Student: The target is a DUF5063 domain-containing protein from Bacteroidales, possibly just one domain of it: MENQLREIVYSRDTIEFVTVAVQYCGYLESFEDVSEAELIDKLTKLLPLLYLKASLVPETDIINEEEEPEITVTEGDYNYISSKLYDVFQNNDAYLEVFLQDMKYSDTPITASVSEDLSDIYQDLKNFITVFERGVTDNMNDALYLCIENFKSYWGQKLVNVLRALHSLKYTIVNDNLDEDLESADTNELW

The starting design is a 65-residue minibinder: MEYRKMSDEELEEMLEFLDDFFESDAPGFFQFFTEKDKELIARLRFEDEGFGPEELQRYLDARRR

The predicted pose of the binder on its target:
């Protein structure tokens, strides 16, 4: 009984997912004074890896149906992460999300936020790894179950949406080329 | 239930492996581990190898020396 639970919670696929979750959360907590390009480059590598590792986690079942896993990320923690991300993306933080067919909206697209999507993912992962680090196997199992259910129903879609937005920002060449053109033109025209 | 015993040689190998893992820049990611993160990852790897809390504590003690 407990051996079957340990086989899931300590499986190689679970360990790899936890490792990437720790890296995602740790990077968002620790970065300072990074350029938008550097942040995008890192996130366009972390997000696909996070998606892959989440999708490989073995299925488990909740043990304590009457108790929910502890939630530890505060509003202050969330706002620290989201504000730091917003400060880097600024005007590029807002993007248009795909219009959902089963929802009635006005004729306008839904506006989404890169910083909010990344912070929503952070919140779920940080709650998860915080419970995992406390070492109570039943609680670790239930946290894993909830995290993967939230991946399937909630932040997995946010991950794909934000990755699409970041990909567009990463491979759009407009501003960098403009700066180079202006520098070259100024030099030639003056002299 | 029954944990393996870790030889002194296995302890040295685990110390070297995890130090390299936490300091590695491969595959081009800058790894971002707090000390709590390192203890979490170490615990998961010890359990996967069949080592229990006593052997994990030997690692943690040796790591601080």
């Amino acid at each position: 009984m407990e051996n079957q639970l340990r086989e899931i919670v300590y499986s190689r696929d679970t360990i790899e997912f936890v490792t990437v979750a720790v890296q995602y959360c740790g990077y968002l907590e620790s970065f300072e004074d990074v350029s938008e390009a550097e942040l995008i480059d890192k996130l366009t590598k972390l997000l696909p890896l996070l998606y892959l590792k989440a999708s490989l986690v073995p299925e488990t079942d909740i043990i304590n149906e009457e108790e929910e896993p502890e939630i530890t990320v505060t509003e202050g923690d969330y706002n620290y992460i989201s504000s730091k991300l917003y400060d880097v993306f600024q005007n590029n933080d807002a993007y248009l999300e795909v219009f959902l067919q089963d929802m009635k909206y006005s004729d306008t697209p839904i506006t989404a936020s890169v910083s909010e999507d990344l912070s929503d993912i952070y919140q779920d992962l940080k709650n998860f790894i915080t419970v995992f680090e406390r070492g109570v196997t039943d609680n670790m199992n239930d946290a894993l179950y909830l995290c993967i259910e939230n991946f399937k129903s909630y932040w997995g879609q946010k991950l794909v949406n934000v990755l699409r937005a970041l990909h567009s920002l990463k491979y759009t060449i407009v501003n960098d080329n403009l700066d180079e053109d202006l520098e070259s033109a100024d030099t030639n025209e003056l002299w | 239930m029954e944990y393996r015993k870790m030889s002194d040689e296995e302890l040295e190998e685990m110390l070297e492996f995890l130090d390299d893992f936490f300091e590695s820049d491969a595959p081009g990611f800058f790894q971002f581990f707090t000390e709590k993160d390192k203890e979490l990852i170490a615990r998961l790897r010890f359990e996967d190898e069949g080592f229990g809390p006593e052997e994990l504590q030997r690692y943690l003690d040796a790591r601080r020396r």

What is the site like?

Tutor: It is mostly helical. The target's Tyr10, Ile15, Val18, Val22 and Phe132 offer hydrophobic surface, alongside polar Thr19 and Gln23 and charged Arg6, Arg12 and Glu133. The binder covers it mainly with its second helix and the preceding loop. All structures and outcomes here come from computational prediction, not from experiment.

Student: What does the first step, Asp37Glu in the binder's second helix, do?

Tutor: It is predicted to diminish binding. Asp37 rests against the target's Val22, and with glutamate the binder cannot be placed reliably. The charge is unchanged, so the extra length may be hard to accommodate. The starting design remains the current lead.

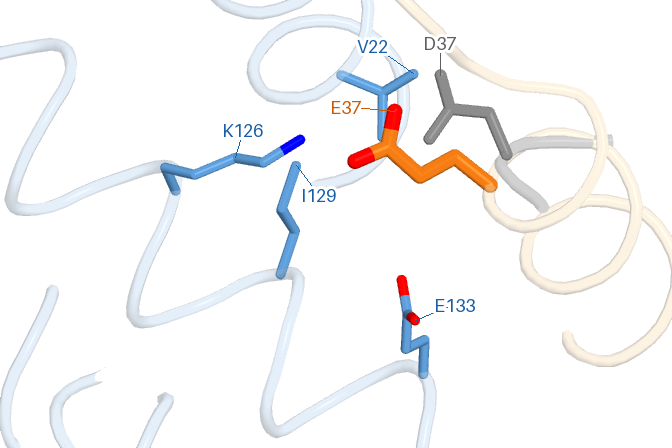
Asp37Glu is laid onto the earlier pose, with the old side chain gray, the new one orange, and target Val22, Lys126, Ile129 and Glu133 blue. Dashes in these pictures mark polar contacts in a single prediction; the description keeps to bonds found in a majority of the models.

Student: And Phe33Met, in the loop?

Tutor: The calculation favors it, making this the current lead. Phenylalanine touches the target's Gln23, whereas methionine also reaches Val22, perhaps because a flexible chain follows the surface better. Elsewhere, binder Phe29 gains contact with Gln23 and binder Ile41 with Val18, although Phe32 loses its backbone hydrogen bond to Gln23.

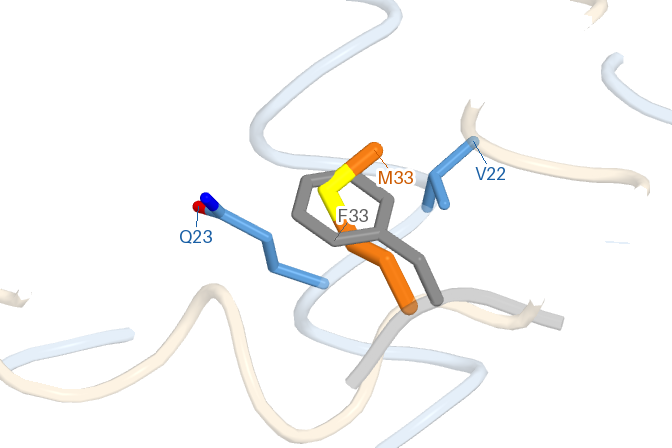
Phe33Met is shown beside target Val22 and Gln23.

Student: What about Met33His, Asp37Met and Leu40Tyr together?

Tutor: They are predicted to be very damaging. In the current lead, Met33 and Asp37 both meet the target's Val22, while Leu40 lies against its Phe132 and Glu133. The variant has no dependable pose. A polar histidine or the larger side chains could spoil that packing, but no single mutation can be blamed.

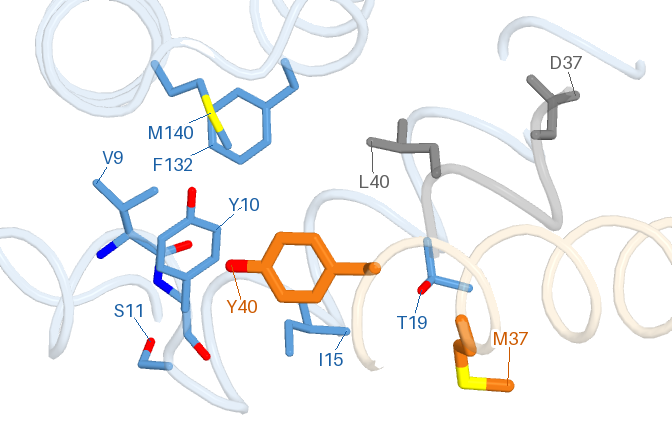
Leu40Tyr and Asp37Met are laid onto the earlier pose, with target residues including Tyr10, Ile15, Thr19 and Phe132.

Student: How do Met1Gln, Phe32Met and Leu44Glu fare?

Tutor: This combination is expected to hurt badly, and its placement is uncertain. Beforehand, Met1 touches the target's Arg6, Phe32 meets its Tyr27 and Lys42, and Leu44 nestles among its Tyr10, Ile15, Val18 and Phe132. Burying a carboxylate in that hydrophobic patch is a plausible cost, though the other mutations may contribute.

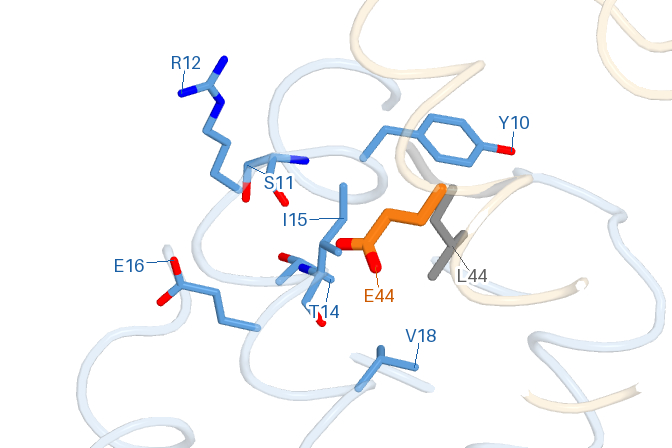
Leu44Glu is laid onto the earlier pose near target Tyr10, Ile15 and Val18.

Student: What happens with Asp37Leu alone?

Tutor: It is strongly disfavored by the calculation. Asp37 sits near the target's negative Glu133, so removing its charge might look attractive, especially beside Val22. Yet no convincing complex emerges. Since glutamate also loses, the position may need a side chain both short and polar, though the contacts do not show why.

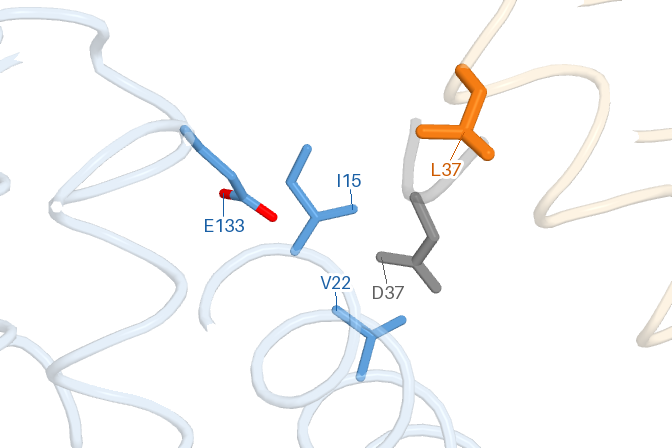
Asp37Leu is laid onto the earlier pose with target Ile15, Val22 and Glu133.

Student: And Ile41Thr, a turn farther along the helix?

Tutor: That is predicted to diminish binding sharply. Ile41 covers the target's Val18 and Thr19, and the variant has no trustworthy pose. Threonine keeps the branching but is smaller and more polar, so it probably covers that surface poorly.

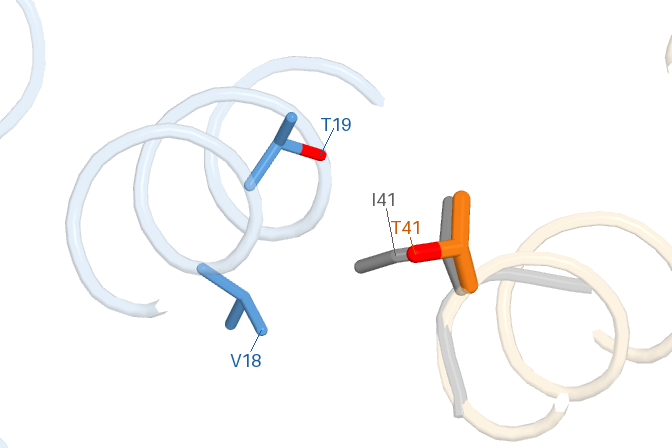
Ile41Thr is laid onto the earlier pose beside target Val18 and Thr19.

Student: Back in the loop, what does Met33Leu do?

Tutor: It is expected to hurt, so methionine stays. Met33 lies across the target's Val22 and Gln23, whereas the leucine variant's position is unclear. Both residues are hydrophobic, which suggests that methionine's slender, unbranched shape matters.

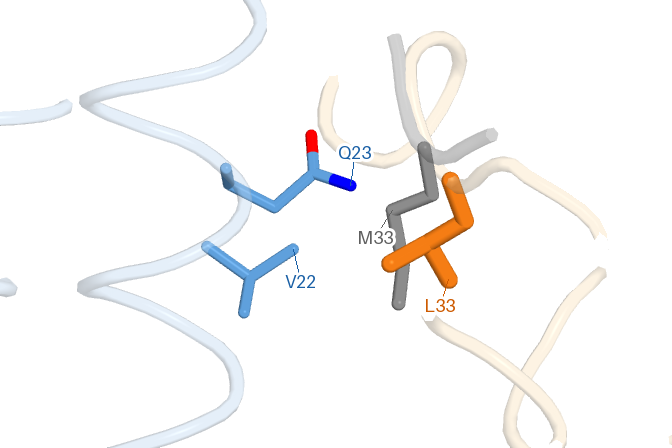
Met33Leu is shown with target Val22 and Gln23.

Student: Suppose Phe30Tyr, Phe32Tyr and Glu47Pro come together?

Tutor: The calculation heavily disfavors them and leaves the complex unresolved. Binder Phe30 normally meets the target's Thr19 and Gln23, and Phe32 its Tyr27 and Lys42. Glu47 forms a salt bridge with the target's Arg6 and leans on Tyr10. Proline removes that charge and may distort the helix, while the added hydroxyls could disturb loop packing. These effects cannot be separated.

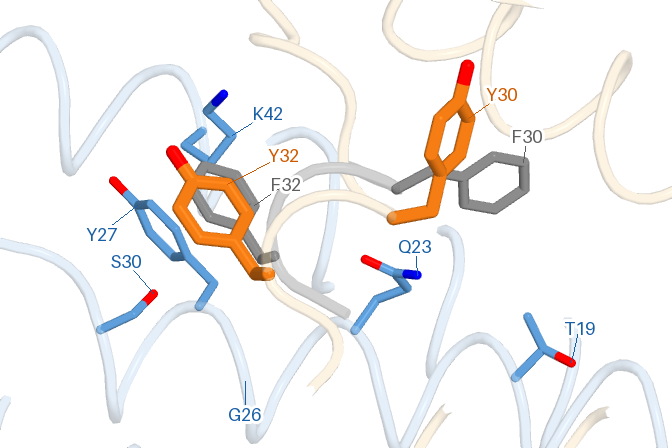
Phe32Tyr and Phe30Tyr appear with target Thr19, Gln23, Tyr27 and Lys42.

Student: What about Tyr3Trp, near the binder's amino terminus?

Tutor: It is predicted to be damaging. Tyr3 only grazes the target's Arg6, yet with tryptophan there is no reliable placement. So faint a contact does not explain the result.

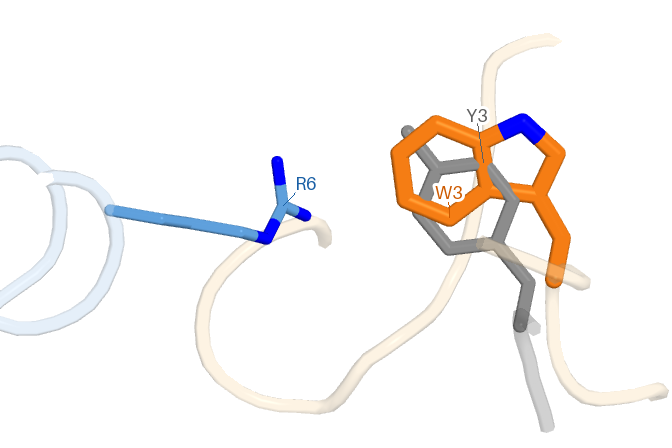
Tyr3Trp is shown near target Arg6.

Student: And Lys36Tyr, in the second helix?

Tutor: This mutation is expected to hurt a great deal. Lys36 makes a salt bridge with the target's Glu133, and the variant lacks a clear pose. Tyrosine cannot supply the positive charge, and its bulky ring may also fit poorly.

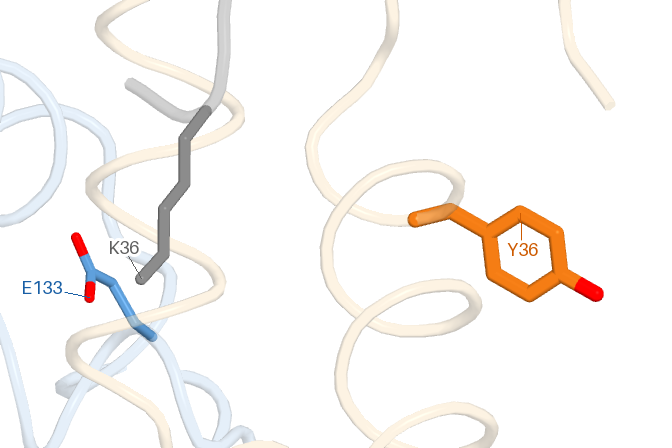
Lys36Tyr is laid onto the earlier pose beside target Glu133.

Student: What does Asp25Ser do in the first helix?

Tutor: It is predicted to boost binding, and it joins Met33 in the current lead. Asp25 has no consistent contact with the target, whereas serine hydrogen-bonds to its Gln23. That bond may account for the gain, even though binder Phe30 stops touching Gln23.

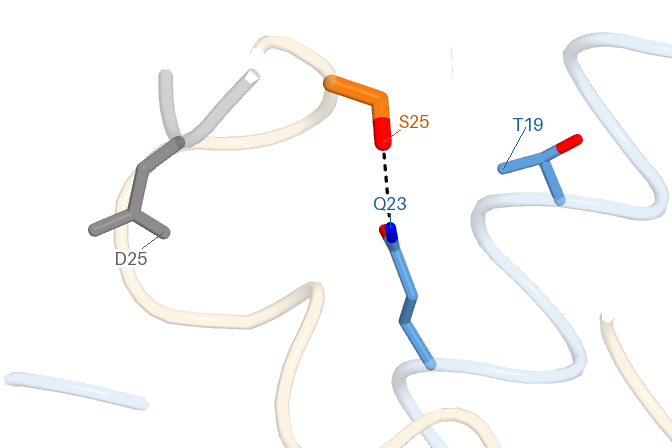
Asp25Ser is shown with target Thr19 and Gln23, the old binder laid onto the new pose.

Student: How about Gly28Asn, Lys36Glu and Glu47Arg?

Tutor: Together they are predicted to be severely damaging. Gly28 merely brushes the target's Lys42, but Lys36 and Glu47 pair with its Glu133 and Arg6, respectively. Reversing both charges could turn attraction into repulsion. That remains an inference, because the mutations come together and yield no credible pose.

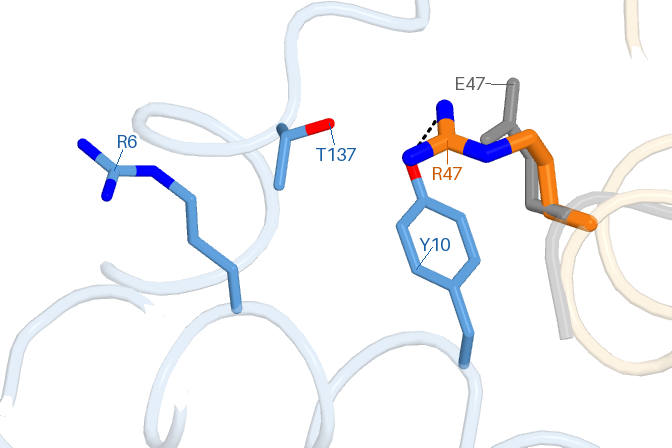
Glu47Arg appears with target Arg6, Tyr10 and Thr137.

Student: What is the outcome for Ile41Ala?

Tutor: The calculation strongly disfavors it. Alanine has little with which to reach the target's Val18 and Thr19, and the binder's placement becomes doubtful. Taken with threonine, this suggests that position 41 needs hydrophobic bulk, and that being nonpolar is not enough.

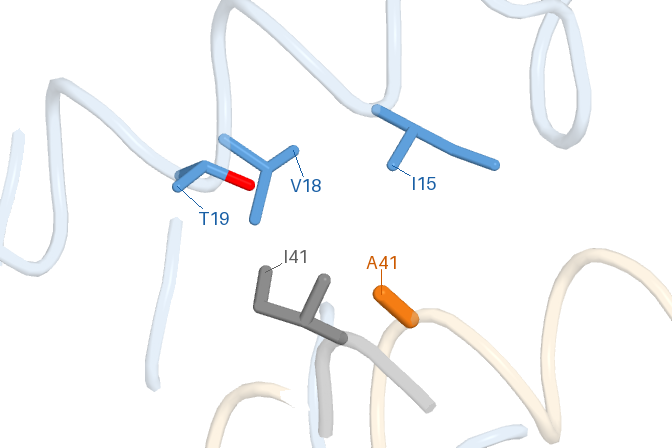
Ile41Ala is shown with target Ile15, Val18 and Thr19.

Student: And Phe21Ile, in the first helix?

Tutor: It is predicted to diminish binding. Phe21 presses against the target's Thr19, while isoleucine scarcely reaches it. The shorter, branched side chain seems less able to span the gap than the ring.

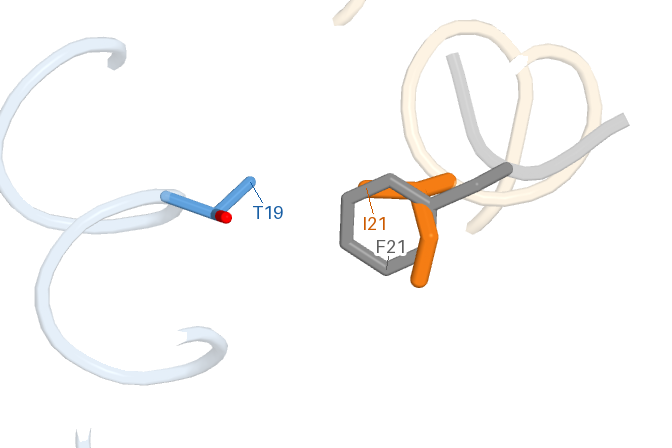
Phe21Ile is shown beside target Thr19.

Student: What happens with Asp48Arg, in the second helix?

Tutor: This step is predicted to be advantageous and becomes the current lead. At this stage Asp48 rests only on the target's Tyr10. Arginine stretches along Tyr10, Ser11, Arg12 and Ile15 and hydrogen-bonds to the Tyr10 backbone. The added packing and bond apparently outweigh having a positive charge near Arg12, so charge alone would be a poor guide here.

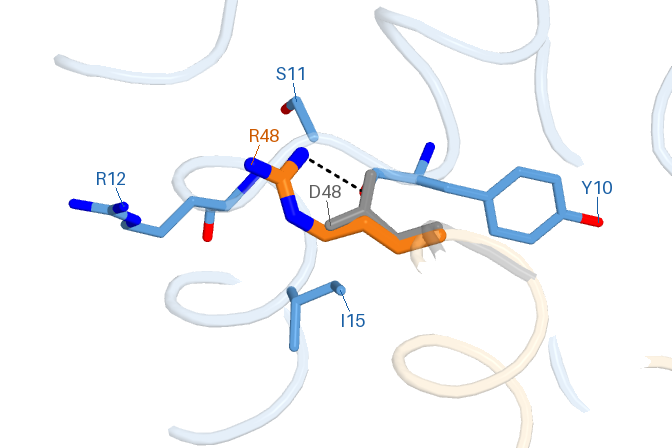
Asp48Arg appears with target Tyr10, Ser11, Arg12 and Ile15.

Student: What about Phe21Tyr, Ser25Thr and Arg45Phe together?

Tutor: They are expected to help, and all are carried forward. Tyr21 keeps the ring's contacts with the target's Glu16 and Thr19, reaches Arg12, and hydrogen-bonds to Thr19. Where Arg45 only skims the target's Ile15, Phe45 lies against both Ile15 and Arg12. Binder Met1 also regains contact with Arg6.

Against that, Thr25 loses the hydrogen bond to the target's Gln23, and binder Lys36 loses its salt bridge. The aromatic contacts plausibly outweigh these losses, but no mutation can take the credit alone.

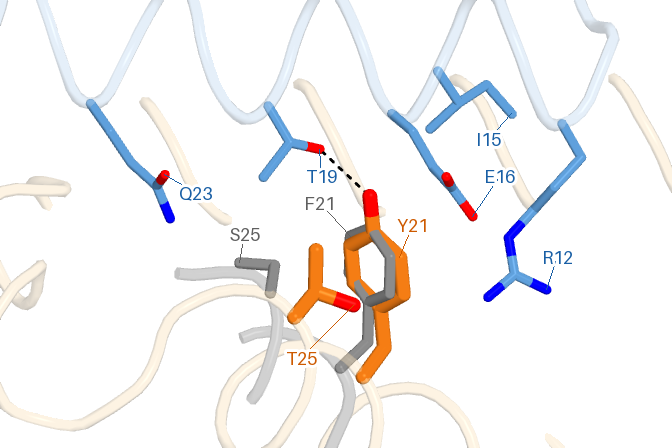
Phe21Tyr and Ser25Thr appear with target Arg12, Ile15, Glu16, Thr19 and Gln23.

Student: Which design ranks best overall?

Tutor: That one, which the calculation favors by a wide margin over the start, with a confidently predicted interface. It carries Phe21Tyr, Asp25Thr, Phe33Met, Arg45Phe and Asp48Arg: MEYRKMSDEELEEMLEFLDDYFESTAPGFFQFMTEKDKELIARLFFEREGFGPEELQRYLDARRR

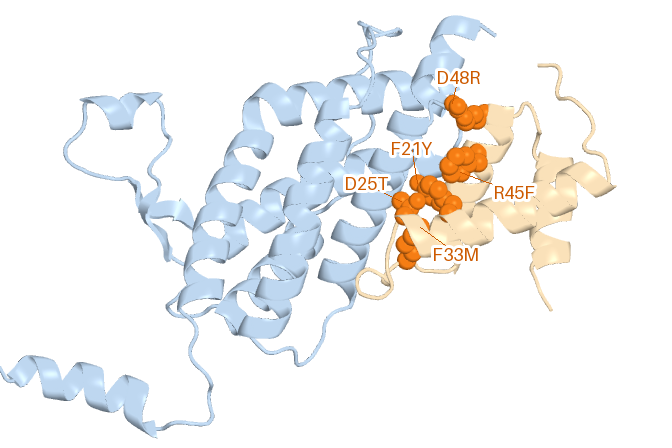
The whole final complex shows the target in pale blue and the binder in pale orange, with side chains that differ from the start as orange spheres.

Student: So what does this target want from a binder?

Tutor: The predictions favor a hydrophobic helix face, with binder Leu40, Ile41 and Leu44 covering the target's Tyr10, Ile15, Val18 and Phe132. The evidence for bulk is clearest at position 41. In the loop, they favor flexible Met33 over the target's Val22 and Gln23, while binder Phe29 and Phe32 lie against its Lys42.

Around that core, they favor a short aspartate at binder position 37 and a long arginine at 48 that reaches the Tyr10 backbone. Binder Glu47 pairs with the target's Arg6, and Arg43 bonds to the backbone of its Phe132 and Glu133. A ring appears to suit position 21, although Tyr21 and Phe45 are supported only in combination with Thr25.

The predictions argue against shrinking Ile41, putting glutamate or leucine at 37, leucine at 33 or isoleucine at 21, and introducing tyrosine at 36 or tryptophan at 3. More tentatively, since the evidence comes from combined mutations, they discourage burying a charge at 44, placing proline at 47, or reversing the charges that face the target's Arg6 and Glu133.